# Designing a minibinder against a YdhG-like domain-containing protein

The starting design is a 90-residue minibinder with two helices. The first lies across strands and loops of the target, a YdhG-like domain-containing protein, and the second touches the edge of that site. All structures and outcomes here come from computer prediction, not from experiments.

Target sequence: MSSTFLTVDEYIDSLSGKAKANATIVRKIIKESAPDAEEGIFYNMPGYKLNGPLVYFASYEKHIGFYPTPSGIETFKRELAIYKSAKGSVQFPLSKPMPLKLISKIVKFRVKDNLRLRVSPS

Starting binder: QVDFSNMTLEELRALLDAVEDQMFRAFAQFIDVEERFDRMKRRLRRAGGRGRAVRRVRRQQRQLERKYLSYQRKMERLKARIRRRIEEKQ

The two are predicted to dock like this:
Amino acid sequence: MSSTFLTVDEYIDSLSGKAKANATIVRKIIKESAPDAEEGIFYNMPGYKLNGPLVYFASYEKHIGFYPTPSGIETFKRELAIYKSAKGSVQFPLSKPMPLKLISKIVKFRVKDNLRLRVSPS
Amino acid sequence: QVDFSNMTLEELRALLDAVEDQMFRAFAQFIDVEERFDRMKRRLRRAGGRGRAVRRVRRQQRQLERKYLSYQRKMERLKARIRRRIEEKQ
Repeated sequence: MSSTFLTVDEYIDSLSGKAKANATIVRKIIKESAPDAEEGIFYNMPGYKLNGPLVYFASYEKHIGFYPTPSGIETFKRELAIYKSAKGSVQFPLSKPMPLKLISKIVKFRVKDNLRLRVSPS
Repeated sequence: QVDFSNMTLEELRALLDAVEDQMFRAFAQFIDVEERFDRMKRRLRRAGGRGRAVRRVRRQQRQLERKYLSYQRKMERLKARIRRRIEEKQ
């Protein structure tokens, strides 16, 4: 069975149980929070671009890995303190509800951050 | 090449977890560097720069992406082998 995905639909269809349910709702919240972002498979995982990289996520055996980049992690450091994290990433355990409100906040911040650096033609 | 023949089911599951943790950390580092490249390209464009400087940064970024994807494929193959061995022992 190939581990390469062409679409996020294919990626989610390859999952089952809690992983599939959680990936589905994380996808939904990201799309609602960044409606203008390009959704796709980047580096063999779901990813979103809007004036450059925005966020990525991946399903692992025991958690959803969420990658909002370092600025997303640093800005929400206090709210993310209960989760295992690194400079540009955080793990949301499948054993607990996805923090949908927090994910939405992070994605919306990332949208603003990416668009802030946009240069208008002159 | 890793030899799984002497590993217990518990050891194989621990190995799978360790590989996934390594991949999680590796992607986080890779994305940090990708963001730095994207910021550099934006700064060059904002300053009116085009052509050679932006192309050089883009080339370096593509080189990193190729190396990361090669690593990722290798790790995905390793995970598949571990999962198969776990299934054989169940």

At the centre, binder Phe24, Phe27 and Ile31 rest on a surface rich in tyrosine, including target Tyr43, Tyr56, Tyr60 and Tyr67. Around them, binder Asp17, Asp32 and Arg83 form salt bridges with target Lys62, Lys87 and Glu61, respectively. Each candidate mutates the template, the best binder so far, and is compared with it. Mutations come in groups, so explanations are inferences.

Candidate 1. With Glu65Asn, Gln72Glu and Arg83His, all on the second helix, the modelled interface deteriorates. Positions 65 and 72 lose their hydrogen bonds to target Tyr43, although Glu72 finds target Asn44. His83 replaces the salt bridge to target Glu61 with a hydrogen bond, probably a weaker link.

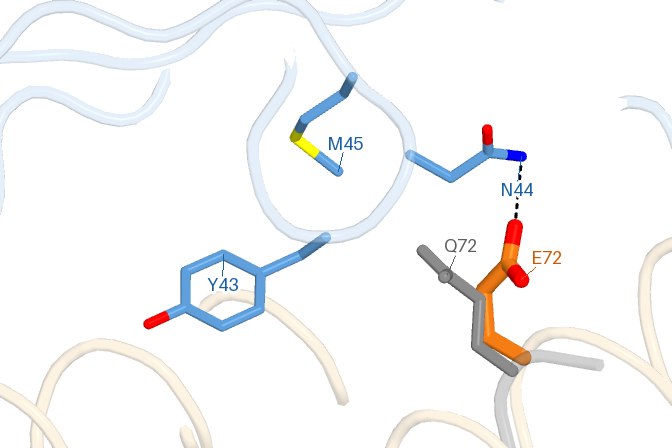
Gln72Glu near target Tyr43, Asn44 and Met45, with the old side chain gray, the new one orange and target residues blue. Each close-up shows one of several predicted models, with close polar atoms joined by dashes; the description keeps to bonds found in a majority of the models.

Candidate 2. Phe27Trp, Phe30Leu and Glu35Ala have a negative predicted effect. Despite its larger ring system, Trp27 loses contact with target Tyr56, and Ala35 cannot keep the hydrogen bond to target Thr69. Leu30 still meets target Tyr43.

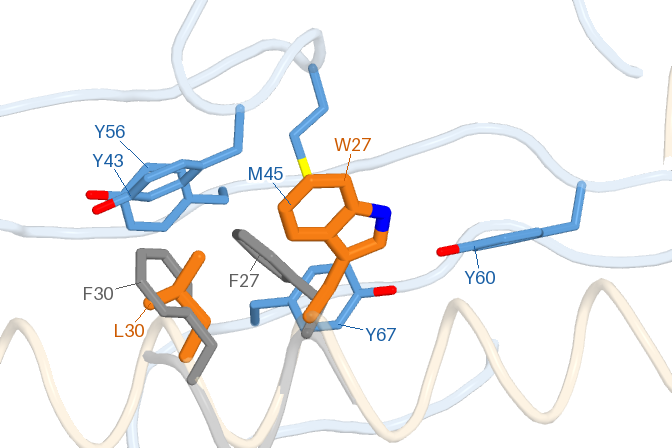
Phe27Trp and Phe30Leu beside target Tyr43, Met45, Tyr56 and Tyr67.

Candidate 3. Phe30Tyr, Glu35Asn and Arg42Lys make predicted affinity fall sharply. Tyr30 gains a hydrogen bond to target Tyr43, but binder Glu65 loses its own. The shorter Asn35 only grazes target Thr69, Lys42 leaves target Leu117, and the salt bridge from binder Arg83 disappears.

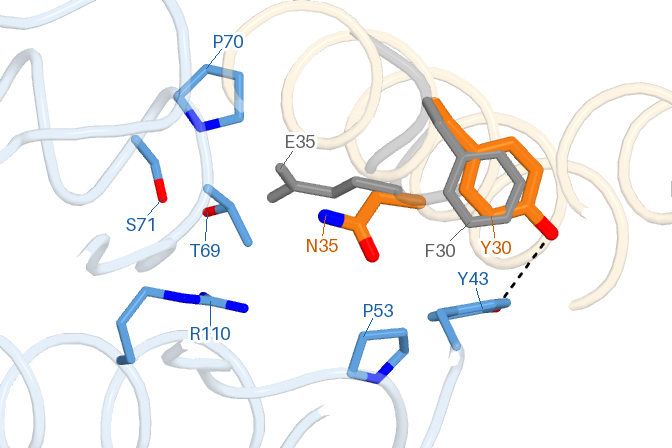
Glu35Asn and Phe30Tyr with target Tyr43, Pro53, Thr69 and Pro70.

Candidate 4. After Phe27Tyr, Arg42Ile and Glu65Phe, the modelled interface deteriorates severely. The binder cannot be placed reliably, so new contacts are unknown. A hydroxyl may fit poorly in the snug site around position 27, and Phe65 cannot hydrogen-bond to target Tyr43 as glutamate does.

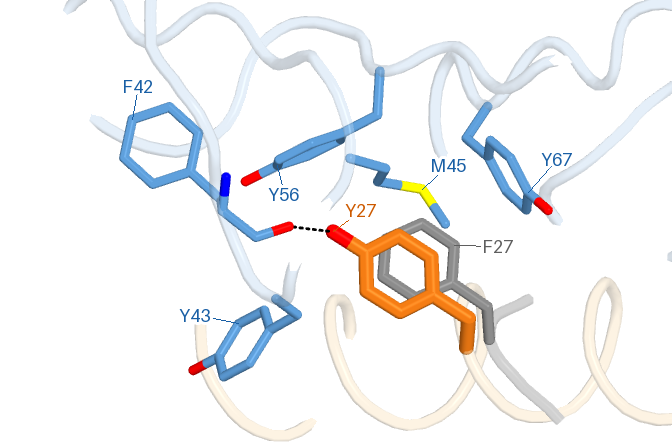
Phe27Tyr among target Tyr43, Met45, Tyr56 and Tyr67.

Candidate 5. The predicted effect of Phe27Leu, Ala28Lys and Asp32Asn is strongly negative. The binder's position becomes uncertain. The mutations remove a central aromatic ring and the charge that pairs with target Lys87, while adding a long, positive side chain where alanine sits near target Tyr67 and Ser89.

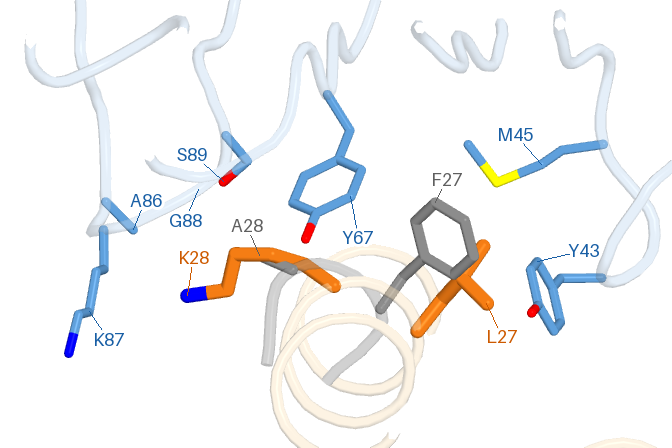
Phe27Leu and Ala28Lys near target Met45, Tyr67, Lys87 and Ser89.

Candidate 6. With Glu20His, Phe24Ser and Phe30Tyr, predicted affinity decreases steeply. Phe24 spans target Tyr60, Gly65, Tyr67 and residues 89 to 91, whereas little Ser24 reaches only Tyr67, and its hydrogen bond there seems poor compensation. His20 drops the bond to the backbone of target Glu61. Tyr30 again bonds to target Tyr43 while binder Glu65 stops doing so, suggesting competition.

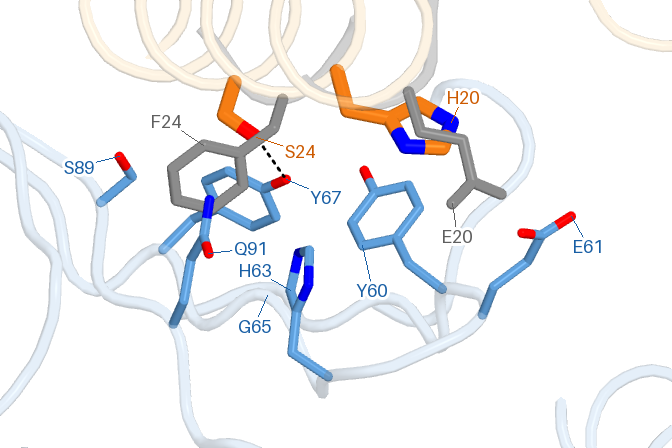
Phe24Ser and Glu20His with target Tyr60, Glu61, Tyr67 and Ser89.

Candidate 7. Asp17Asn, Glu20Lys and Phe27Val bring a large fall in predicted affinity. No dependable binding arrangement emerges. Neutral Asn17 cannot form the salt bridge to target Lys62, and valine probably underfills the space at 27. Lys20 removes a like-charge pairing with target Glu61, but any benefit is hidden.

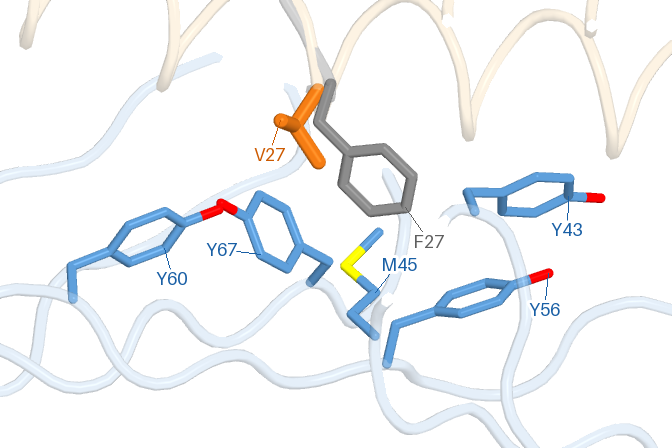
Phe27Val beside target Tyr43, Met45, Tyr56 and Tyr67.

Candidate 8. Under Phe24Leu, Phe27Leu and Ile31Met, the modelled interface deteriorates greatly. Again the prediction does not settle on a placement. All the new side chains are hydrophobic, which suggests that the centre also needs the right shape, such as flat rings against the target's tyrosines.

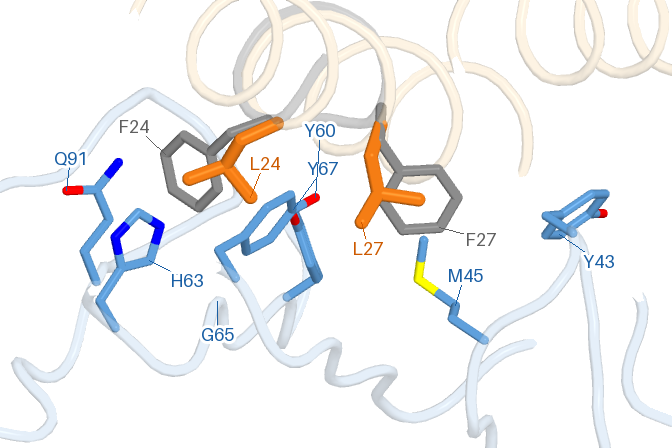
Phe24Leu and Phe27Leu, overlaid on the template's pose, near target Tyr43, Met45, Tyr60 and Tyr67.

Candidate 9. With Leu16Arg, Phe24Tyr and Lys79Arg, predicted affinity rises. Tyr24 keeps the ring's contacts and adds hydrogen bonds to target Ser89 and the backbone of target Val90. Arg16 forms a salt bridge with target Glu61, while binder Arg83 loses its own. Arg79 only brushes the target. The gains at 16 and 24 are plausible causes, and all three mutations enter the template.

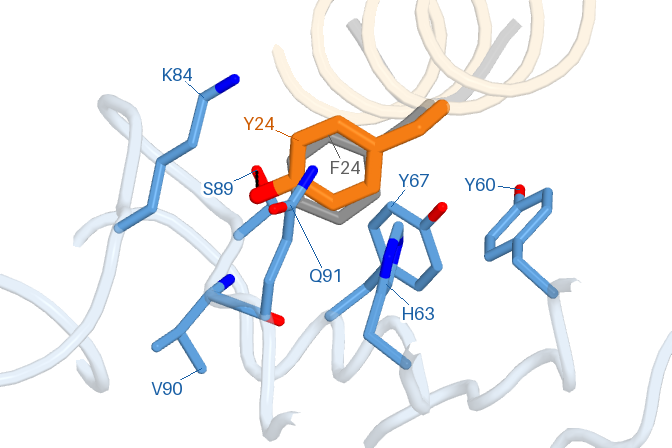
Phe24Tyr with target Tyr60, Tyr67, Ser89, Val90 and Gln91.

Candidate 10. Arg16Asn, Arg42Tyr and Glu65Trp have a strongly negative predicted effect. The modelled placement is too uncertain to read contacts from. Asn16 gives up the new salt bridge, and bulky rings may not suit the spots beside target Leu117 and Tyr43 that flexible, charged side chains occupy in the template.

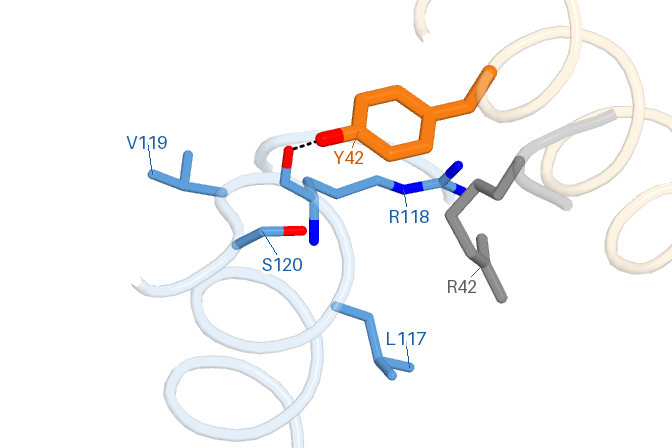
Arg42Tyr near target Leu117, Arg118 and Val119.

Candidate 11. With Glu20Asp, Ala28Ser and Glu35Asp, the modelled interface improves. Ser28 adds a hydrogen bond to target Ser89 with little extra bulk. Asp20 keeps the backbone bond to target Glu61, though the like charges remain close, and Asp35 settles against target Pro70. Binder Glu34 gains a bond to target Tyr43, while binder Asp32 loses its salt bridge. These mutations together are carried into the template.

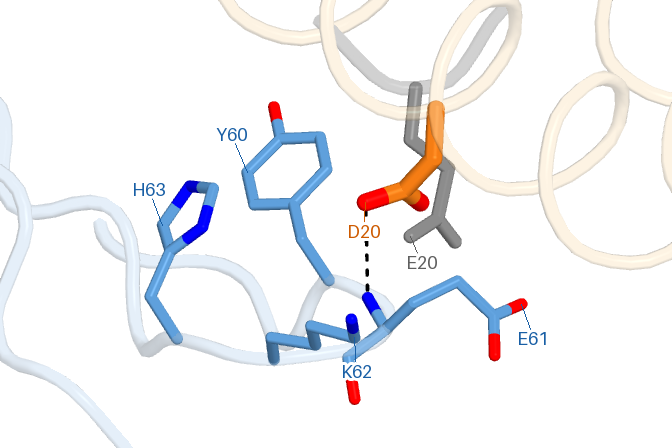
Glu20Asp beside target Tyr60, Glu61, Lys62 and His63.

Candidate 12. Phe27Met, Phe30Leu and Ile31Val leave predicted affinity about level. Met27 reaches the same target residues as phenylalanine, so a long, flexible side chain can apparently stand in for this ring. Leu30 stays against target Tyr43, and Val31 keeps target Tyr56 and Tyr67 while adding Thr69. The template is retained.

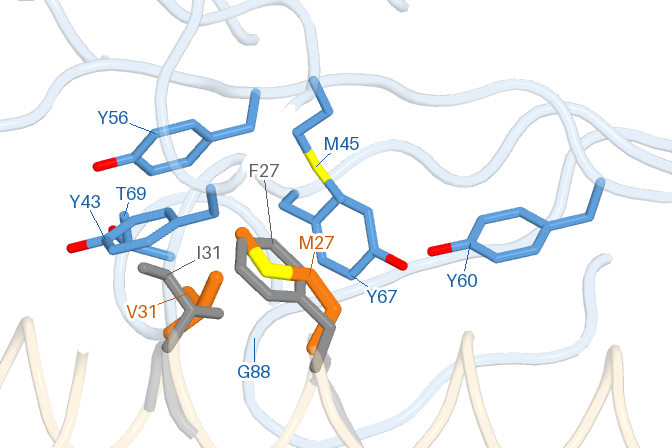
Phe27Met and Ile31Val among target Tyr43, Met45, Tyr56, Tyr67 and Thr69.

Candidate 13. The predicted effect of Gln22Glu, Phe30Leu and Ile31Val is roughly neutral. Position 22 has no lasting target contact before or after, and Leu30 and Val31 behave as in the previous candidate. Somewhat smaller hydrophobic residues seem acceptable at both positions, but the template stays.

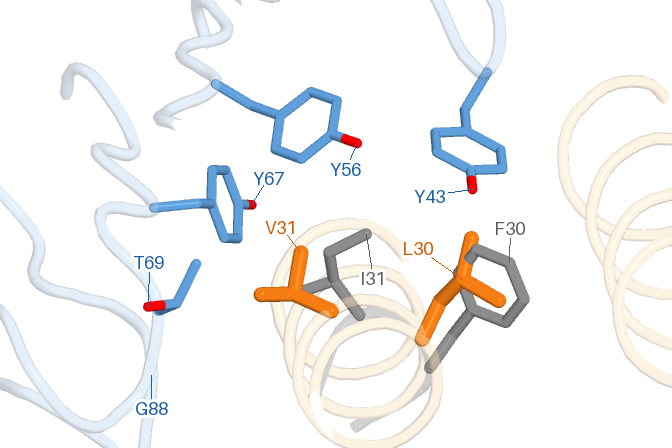
Ile31Val and Phe30Leu with target Tyr43, Tyr56, Tyr67 and Thr69.

Candidate 14. With Phe27Ile, Asp32Lys and Arg46Leu, predicted affinity decreases. The shorter, branched Ile27 holds target Met45 and Tyr67 but loses Tyr43 and Tyr56. Lys32 gives up a hydrogen bond to the backbone of target Gly88 and lies against target Lys87, another positive residue. Leu46 gains contact with target Val119, apparently too little to compensate.

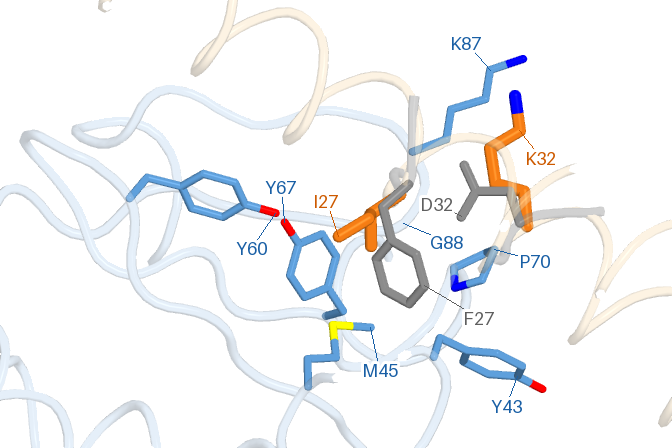
Phe27Ile and Asp32Lys near target Met45, Tyr67, Lys87 and Gly88.

Candidate 15. Asp20Glu, Tyr24Asn and Arg50Glu cause the modelled interface to deteriorate. Asn24 trades the ring's broad packing and its bonds to target Ser89 and Val90 for a hydrogen bond to target Tyr67. This is the likeliest cause, since position 20 keeps its contacts and position 50, in a loop, has no persistent ones.

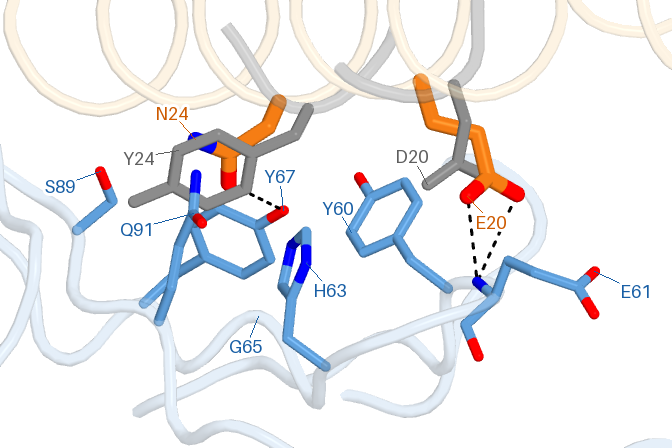
Tyr24Asn and Asp20Glu with target Tyr60, Glu61, Tyr67 and Ser89.

Candidate 16. Predicted affinity falls with Arg16Leu, Asp35Glu and Arg45Met. Leu16 still touches target Glu61 but has no charge for a salt bridge. Glu35 shifts from target Pro70 to Thr69, and Met45 loses the arginine's contact with target Val119.

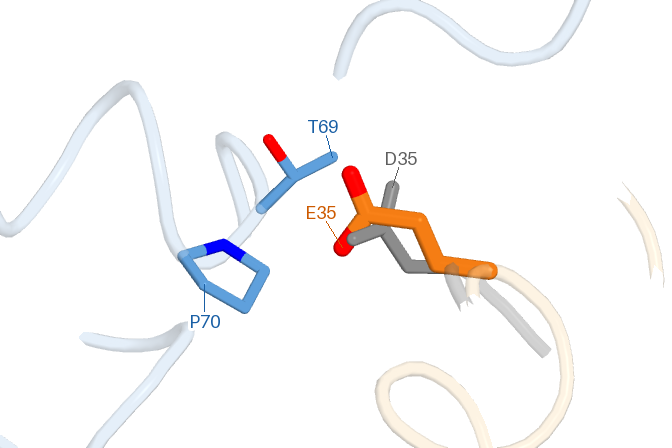
Asp35Glu beside target Thr69 and Pro70.

The best design overall is candidate 11, which carries Leu16Arg, Glu20Asp, Phe24Tyr, Ala28Ser, Glu35Asp and Lys79Arg. Its modelled interface is confidently placed and greatly improved over the start.

Final binder: QVDFSNMTLEELRALRDAVDDQMYRAFSQFIDVEDRFDRMKRRLRRAGGRGRAVRRVRRQQRQLERKYLSYQRKMERLRARIRRRIEEKQ

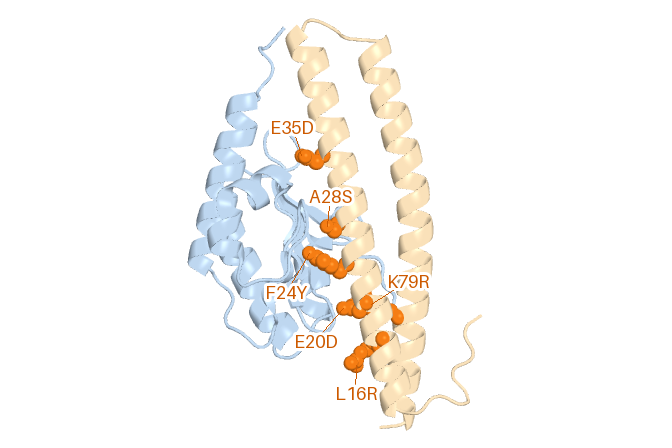
The final complex, with the target pale blue, the binder pale orange and side chains that differ from the start as orange spheres.

For this target, the predictions favor a hydrophobic centre on the binder's first helix. Position 24 suits an aromatic ring, especially tyrosine, whose hydroxyl reaches target Ser89 and Val90. Position 27 suits phenylalanine or methionine, both of which span target Tyr43, Met45, Tyr56 and Tyr67. Position 30 accepts phenylalanine or leucine, and position 31 isoleucine or valine.

Around that centre, the favored design has complementary charges: Arg16 facing target Glu61, and Asp17 facing target Lys62. Short polar residues at 20, 28 and 32 make hydrogen bonds to target loops, and Asp35 rests against target Pro70. Binder Glu34, Glu65 and Gln72 all hydrogen-bond to target Tyr43.

The predictions argue against small polar residues at 24, leucine, isoleucine, valine or larger rings at 27, tyrosine at 30, lysine at 32 and aromatic residues at 65. Each was tried only alongside other mutations, so these cautions describe patterns rather than isolated effects.